# Mutating a minibinder against SKA complex subunit 1

The target was SKA complex subunit 1 from Neognathae.

Target sequence: MKGRLTYDQINAVVQEINKAVVGKYKIMYQPLKSMSVPARNLYHRFMEEENKDTRGVFFIVEADIKEFTQLKLDKRFHSILNILRHCQRLREVRSSKLIRYVIC

Starting binder sequence: MRRRRLSEESRRKFRRLMRFFNAVFALNARALESLALRKKGKGKSKGSRSEFLESDLEQAEEEFKEMAEAMGFSAEEIEELEEEFLEELRKRR

Computed backbone of the complex, before any changes:
């Protein structure tokens, strides 16, 4: 029972990360008056997650992955995140209470 | 130089969308390229680039239109920019 990663597993996670990123920013780019109540609630969370270090970059957090995908955030998922970070396609930005994954 | 006239603000918004889709598309393309096996003896000149291009471009095009609409682009602006969007993504391939 080794945590062996397959190419299909890595690719599937990348596709789901892309889905989460698009899902977040599609909401962020809507006019507020166009938003449904659930979308508006998400928008407020996204704005609370912004800080000076995220100006001009695209990022998601684990809550976005949970919101927009069915991925389990287990050890295999985190191993795949490490691969993406090693390939410089994803950068981890930590603050006191929140980890942000910046899309590069 | 044959592009339609767009406002400076619309060009800035479009550049922001292009940055976004280049970032998202590069993440996807790199993962596929890293994982893709060049099927030895399959006769692919660029591997599965043509298949990847059609499917991913169709998805990206739909997502572009939805996000551009959300940003306030008119339907006419979206139609004009869609060609440029696809051309820019193809250059990244």

All structures and effects on binding were computed rather than measured, so they may be mistaken.

## 1. L35F and E66Q

Together, L35F and E66Q left predicted binding about unchanged, and the starting design remained the reference, the best design so far. In the binder's loop, leucine had touched target I10, while phenylalanine also reached T6 and Y7. On helix 2, glutamine traded a salt bridge with target K26 for a hydrogen bond. The mutations may have offset each other, or neither may have mattered much.

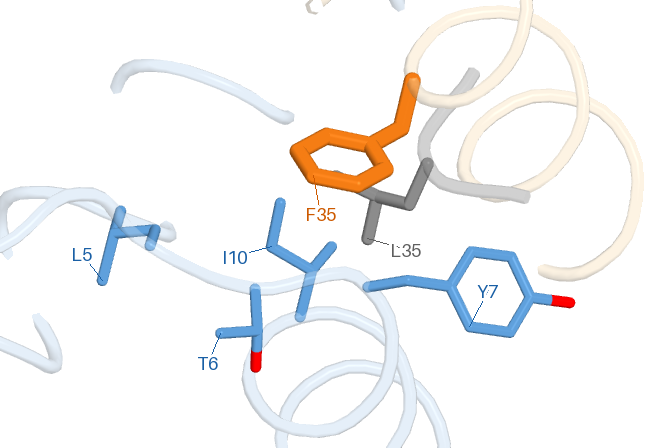
L35F near target L5, T6, Y7 and I10, with the old side chain in gray, the new one in orange and target residues in blue. Here and below, any dashes link polar atoms that lie close in one sampled model; some don't hold up in repeat predictions, and the text doesn't count them.

## 2. A36L

A36L came out level with the reference in the prediction and was not kept. Neither alanine nor leucine made a lasting target contact from this loop position, so the added nonpolar surface apparently found no partner.

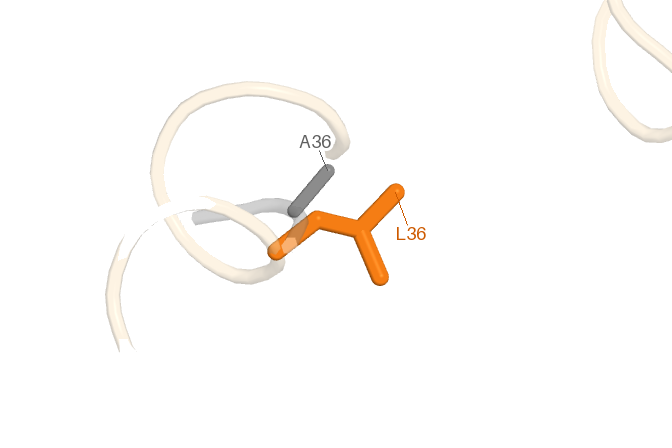
A36L, with no target residue near enough to be drawn.

## 3. R19Y and V24S

Pairing R19Y with V24S brought a large predicted loss. On binder helix 1, R19 had only grazed target G56 and F58, while V24 had rested against target N18. The variant could not be placed reliably on the target. Replacing valine with a small polar serine may have removed useful packing, but the two effects were not separated.

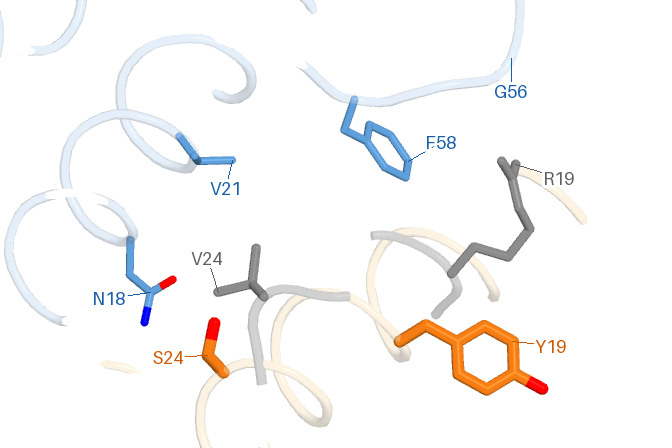
V24S and R19Y overlaid on the reference pose, with target N18, V21, G56 and F58.

## 4. L35K

L35K was predicted to weaken binding greatly. The loop leucine had lain against target I10, and with lysine no dependable binding arrangement emerged. A plausible reason was the cost of bringing a charged group, which prefers water, beside that nonpolar side chain.

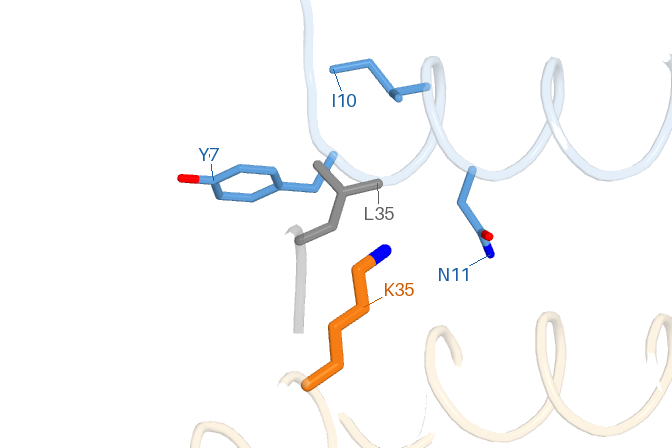
L35K overlaid on the reference pose, near target Y7, I10 and N11.

## 5. R30K and A70I

R30K with A70I made no appreciable difference in the prediction, and neither was retained. Binder R30 had sat against target R89, putting two positive charges close together; lysine kept the contact and added a backbone hydrogen bond. On helix 2, isoleucine settled against target K26, Y29 and Q30, which alanine had only brushed. Additional contacts did not amount to a better design.

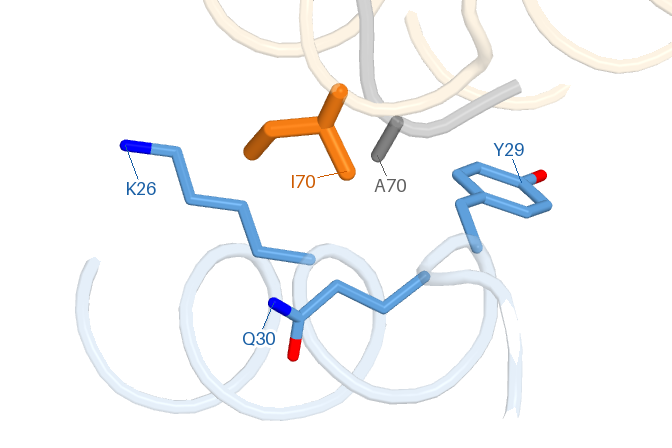
A70I beside target K26, Y29 and Q30.

## 6. L17K and L35M

The combination of L17K and L35M was computed to be strongly unfavorable. Binder L17 had met target Y29 from helix 1, and binder L35 had met target I10, but the variant's placement was too uncertain to assign contacts. Since methionine preserves nonpolar character, the lysine was the likelier culprit, although it was never tried alone.

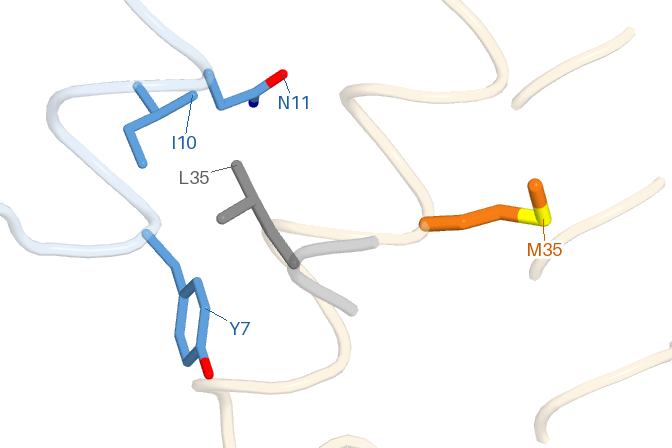
L35M overlaid on the reference pose, with target Y7, I10 and N11.

## 7. A23W

A23W came out behind in the prediction. The alanine on helix 1 had lightly touched target F58 and I103, and tryptophan left the binder without a well-defined position. Although those neighbors are hydrophobic, the bulky indole ring may have needed more room than they offered.

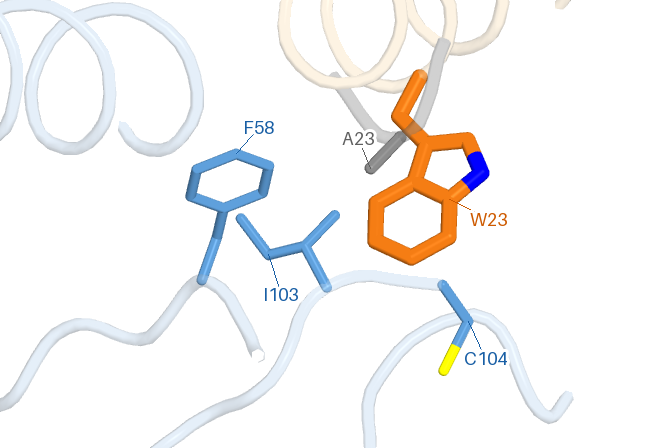
A23W near target F58, I103 and C104.

## 8. A23N and A26R

A23N and A26R together produced a large predicted gain, and this design became the reference. The binder shifted on the target, and its N23 now nestled against target F58, which alanine had scarcely reached. Also on helix 1, A26 had skimmed target R89, whereas arginine held no consistent contact.

A medium-sized side chain may have fitted beside target F58 better than tryptophan had. Still, the gain belonged to the pair, and the contacts did not reveal what arginine contributed.

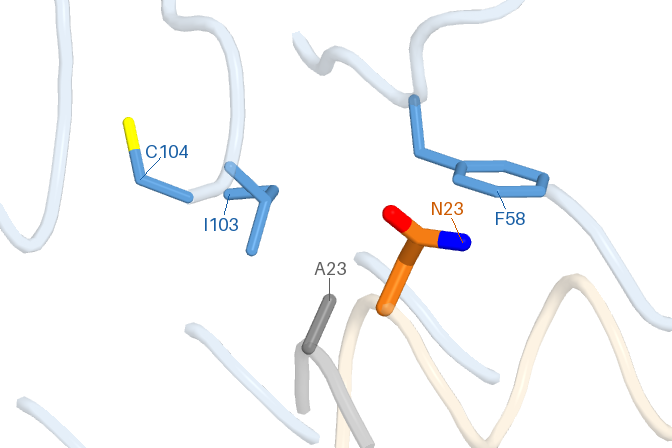
A23N near target F58, I103 and C104.

## 9. F14V and K39E

Against the new reference, F14V with K39E fell far behind in the prediction. Neither binder F14 on helix 1 nor K39 in the loop had engaged the target steadily, yet the variant gave no trustworthy complex. The contacts did not explain this; a smaller side chain or a reversed charge might have disturbed the binder's own structure.

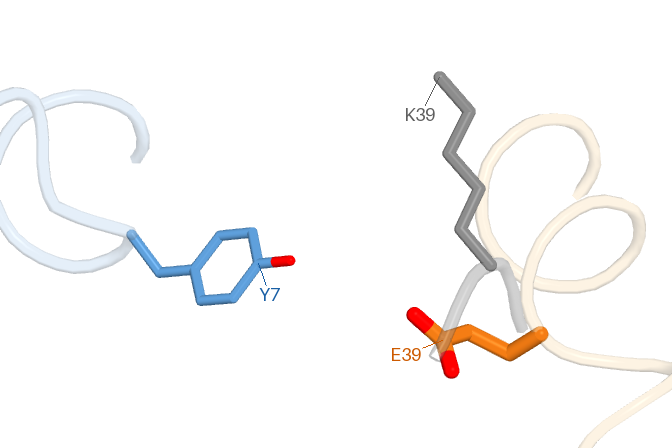
K39E overlaid on the reference pose, near target Y7.

## 10. R16I

A large predicted loss followed from R16I. Isoleucine touched target Y29 from helix 1, as arginine had. Elsewhere, binder R30 gained a backbone hydrogen bond to target R89, while binder V24 lost contact with target V21. The shorter, beta-branched side chain may have changed how the helix sat, even with its local contact preserved.

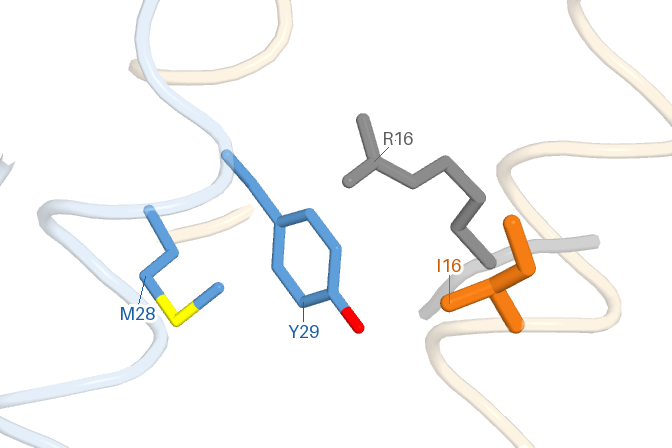
R16I beside target M28 and Y29.

## 11. Q59I

Q59I was predicted to weaken binding. Neither residue at this helix 2 position had a stable partner on the target, but binder V24 again parted from target V21. The effect therefore seemed indirect, perhaps a small adjustment between the binder's helices.

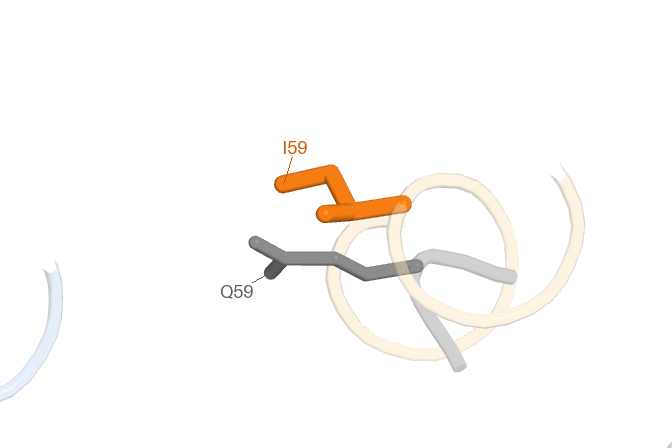
Q59I, with no target residue close enough to appear.

## 12. R26L

R26L was computed to be highly unfavorable. Arginine had made no persistent target contact, and leucine even added a backbone hydrogen bond to target R89, so the contacts did not account for the loss. This round showed that arginine was preferred over leucine here, without settling how much it had contributed in round 8.

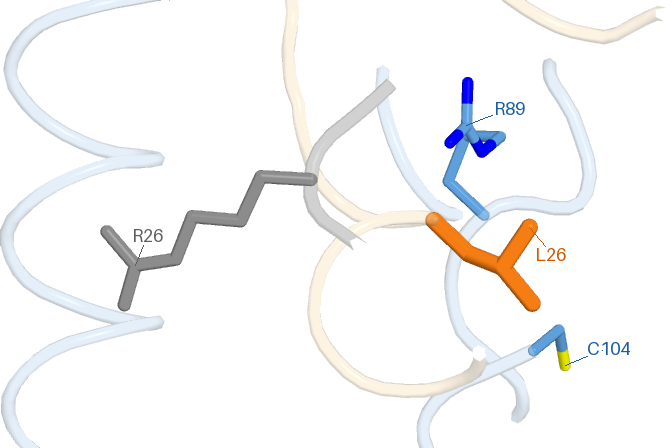
R26L near target R89 and C104, with the old binder overlaid on the new pose.

## 13. F20Y and L35S

With F20Y and L35S, the design came out behind in the prediction. Binder F20 had sat among target V21, V22, Y25, Y29 and F58. Tyrosine kept V21 and F58, reached I103 and hydrogen-bonded to N18 as the binder moved. In the loop, serine lost leucine's faint contact with target R89.

Binder R16 gained a hydrogen bond to target Y29 and contacts with G56 and F58, but binder L17, N23 and V24 separated from target Y29, F58 and V21, respectively. The added hydroxyl may have drawn the ring toward a polar partner and displaced helix 1, though serine could have contributed.

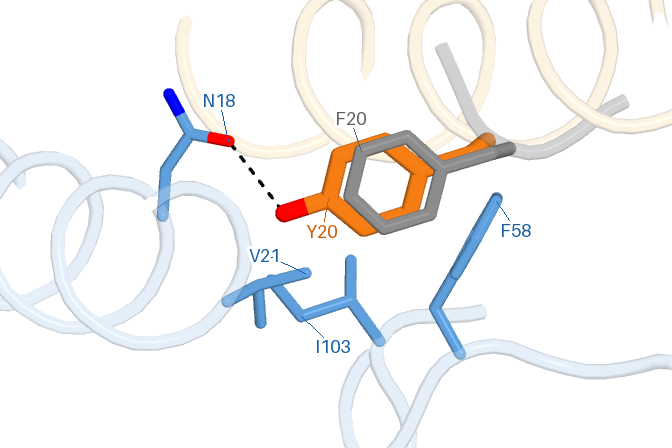
F20Y among target N18, V21, F58 and I103, with the old binder overlaid on the new pose.

## 14. L17Y and A31D

L17Y plus A31D was predicted to weaken binding sharply. Binder L17 had leaned on target Y29, and binder A31 in the loop had just reached target R89. Aspartate might have been expected to pair with that arginine, but no reliable complex emerged. As in round 6, the result suggested a preference for leucine at position 17 without isolating it.

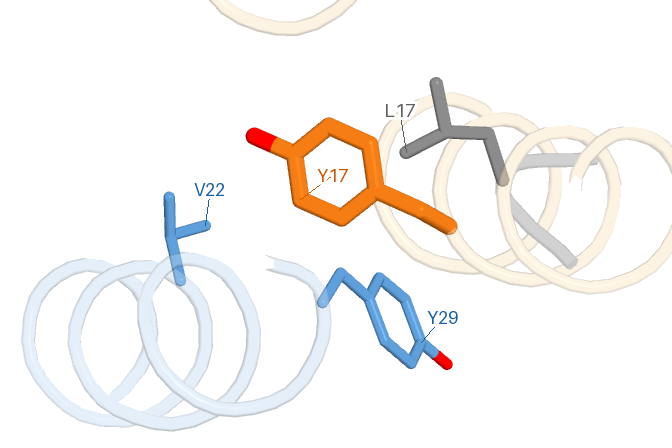
L17Y overlaid on the reference pose, with target V22 and Y29.

## 15. R16Y

R16Y led to a large predicted loss. Tyrosine retained the contact with target Y29 and added F58, but binder L17 lost its own hold on Y29. The ring may have crowded out its neighbor. Both replacements of R16 cost a contact elsewhere on helix 1, suggesting that flexible arginine was easier to accommodate.

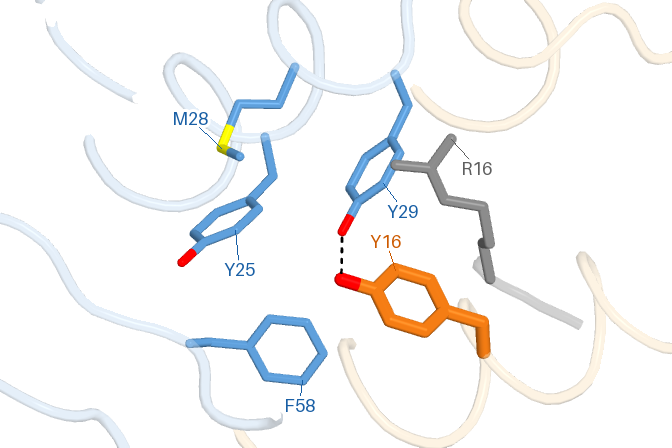
R16Y with target Y25, M28, Y29 and F58.

## 16. V24M and R26L

The prediction put V24M with R26L far behind the reference. Binder V24 had fitted against target V21 and F58, while binder R26 had lacked a regular partner; the variant could not be positioned with confidence. R26L alone had already caused a large loss, so this round said little about methionine.

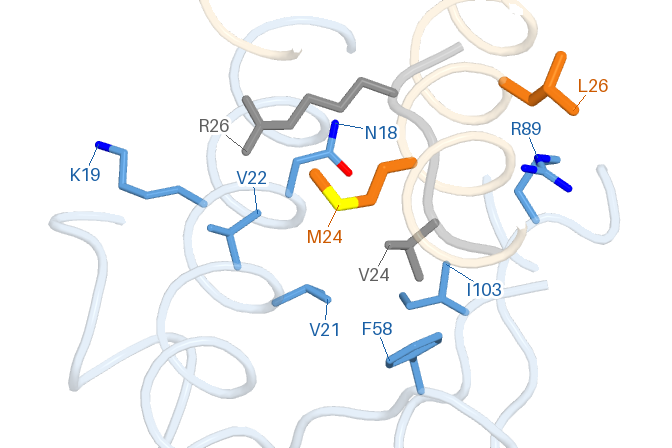
V24M and R26L with target N18, K19, V21, V22, F58, R89 and I103.

## 17. V24M

On its own, V24M was computed to be unfavorable. Methionine lay against target N18 instead of V21 and F58. Binder N28 gained a hydrogen bond to target N18, binder R30 a backbone hydrogen bond to target R89, and binder L35 a contact with target Y7. These did not compensate, suggesting that compact valine suited the nonpolar patch better than a longer chain.

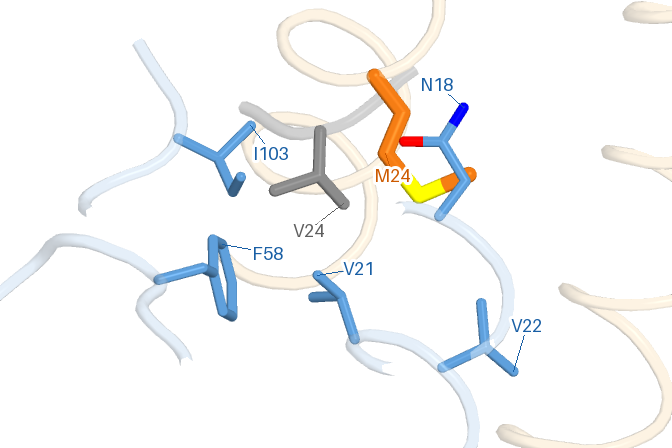
V24M with target N18, V21, V22, F58 and I103.

## 18. M67K

M67K gave a large predicted loss. From helix 2, methionine had reached target V22, Y25, K26 and Y29, whereas the lysine variant found no convincing placement. Lysine is similarly long and flexible, but its charge probably suited neither the largely nonpolar surroundings nor the positive target K26.

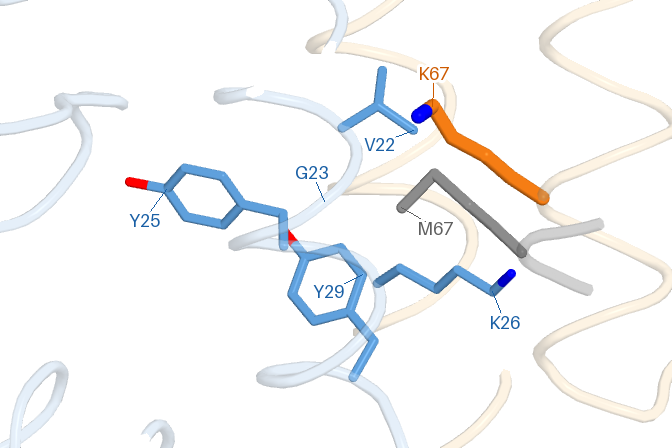
M67K overlaid on the reference pose, with target V22, G23, Y25, K26 and Y29.

## 19. L35G

L35G was predicted to strengthen binding and was carried into the reference. After the shift in round 8, binder L35 no longer rested on target I10 and only grazed R89. Glycine made a similarly faint contact with target Y7, while binder N28 gained packing against target N18.

Glycine's backbone freedom may have let the loop settle more comfortably. The loss with lysine in round 4 had involved both an added charge and a different starting pose.

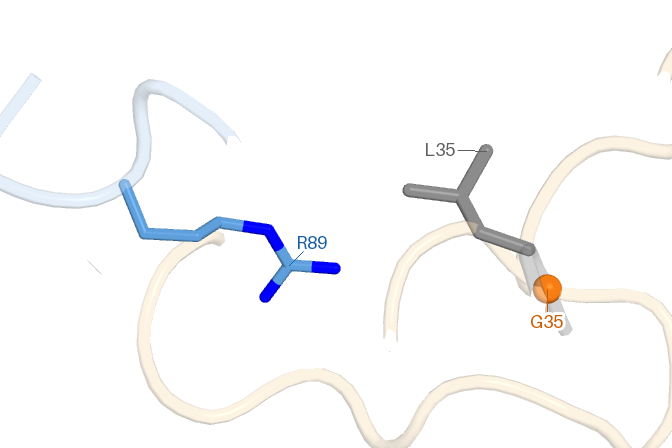
L35G near target R89.

## The resulting design

The best design overall carried A23N, A26R and L35G. It came out far ahead of the start in the prediction, with a confidently modelled interface.

Final binder sequence: MRRRRLSEESRRKFRRLMRFFNNVFRLNARALESGALRKKGKGKSKGSRSEFLESDLEQAEEEFKEMAEAMGFSAEEIEELEEEFLEELRKRR

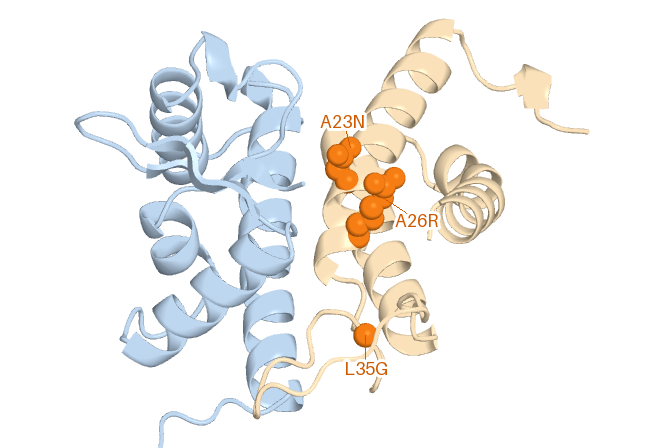
The whole final complex, with the target in pale blue, the binder in pale orange and side chains that differ from the start as orange spheres.

## What the predictions favored against this target

The predictions favored nonpolar side chains from both binder helices covering target V21, V22, Y25, Y29 and F58. Binder F20 spanned this patch with its aromatic ring, and M67 supplied a flexible, uncharged chain alongside it. Binder R16, L17 and M71 gathered around target Y29. Single mutations supported arginine at 16, compact valine at 24 and methionine at 67, while the evidence for L17 and F20 came from contacts and paired mutations.

Further along helix 1, the favored combination was a modest asparagine at 23, against target F58, with arginine at 26, which made a backbone hydrogen bond to target R89 in the final model. Glycine was preferred at loop position 35 in this pose.

Other contacts were modelled but largely untested. Binder L27 met target I17, R89 and I103, and binder L37 met target Y7, I10 and C87. Polar side chains supplied hydrogen bonds, from binder N28 and E63 to target N18 and from binder Q59 to target Q15.

The predictions argued against lysine beside nonpolar target surface, tryptophan at binder position 23, a longer chain at 24, and hydrophobic replacements for binder R16, R26 or Q59. Above all, they favored preserving the fit of helix 1 against target V21, Y29 and F58 over adding contacts at its expense.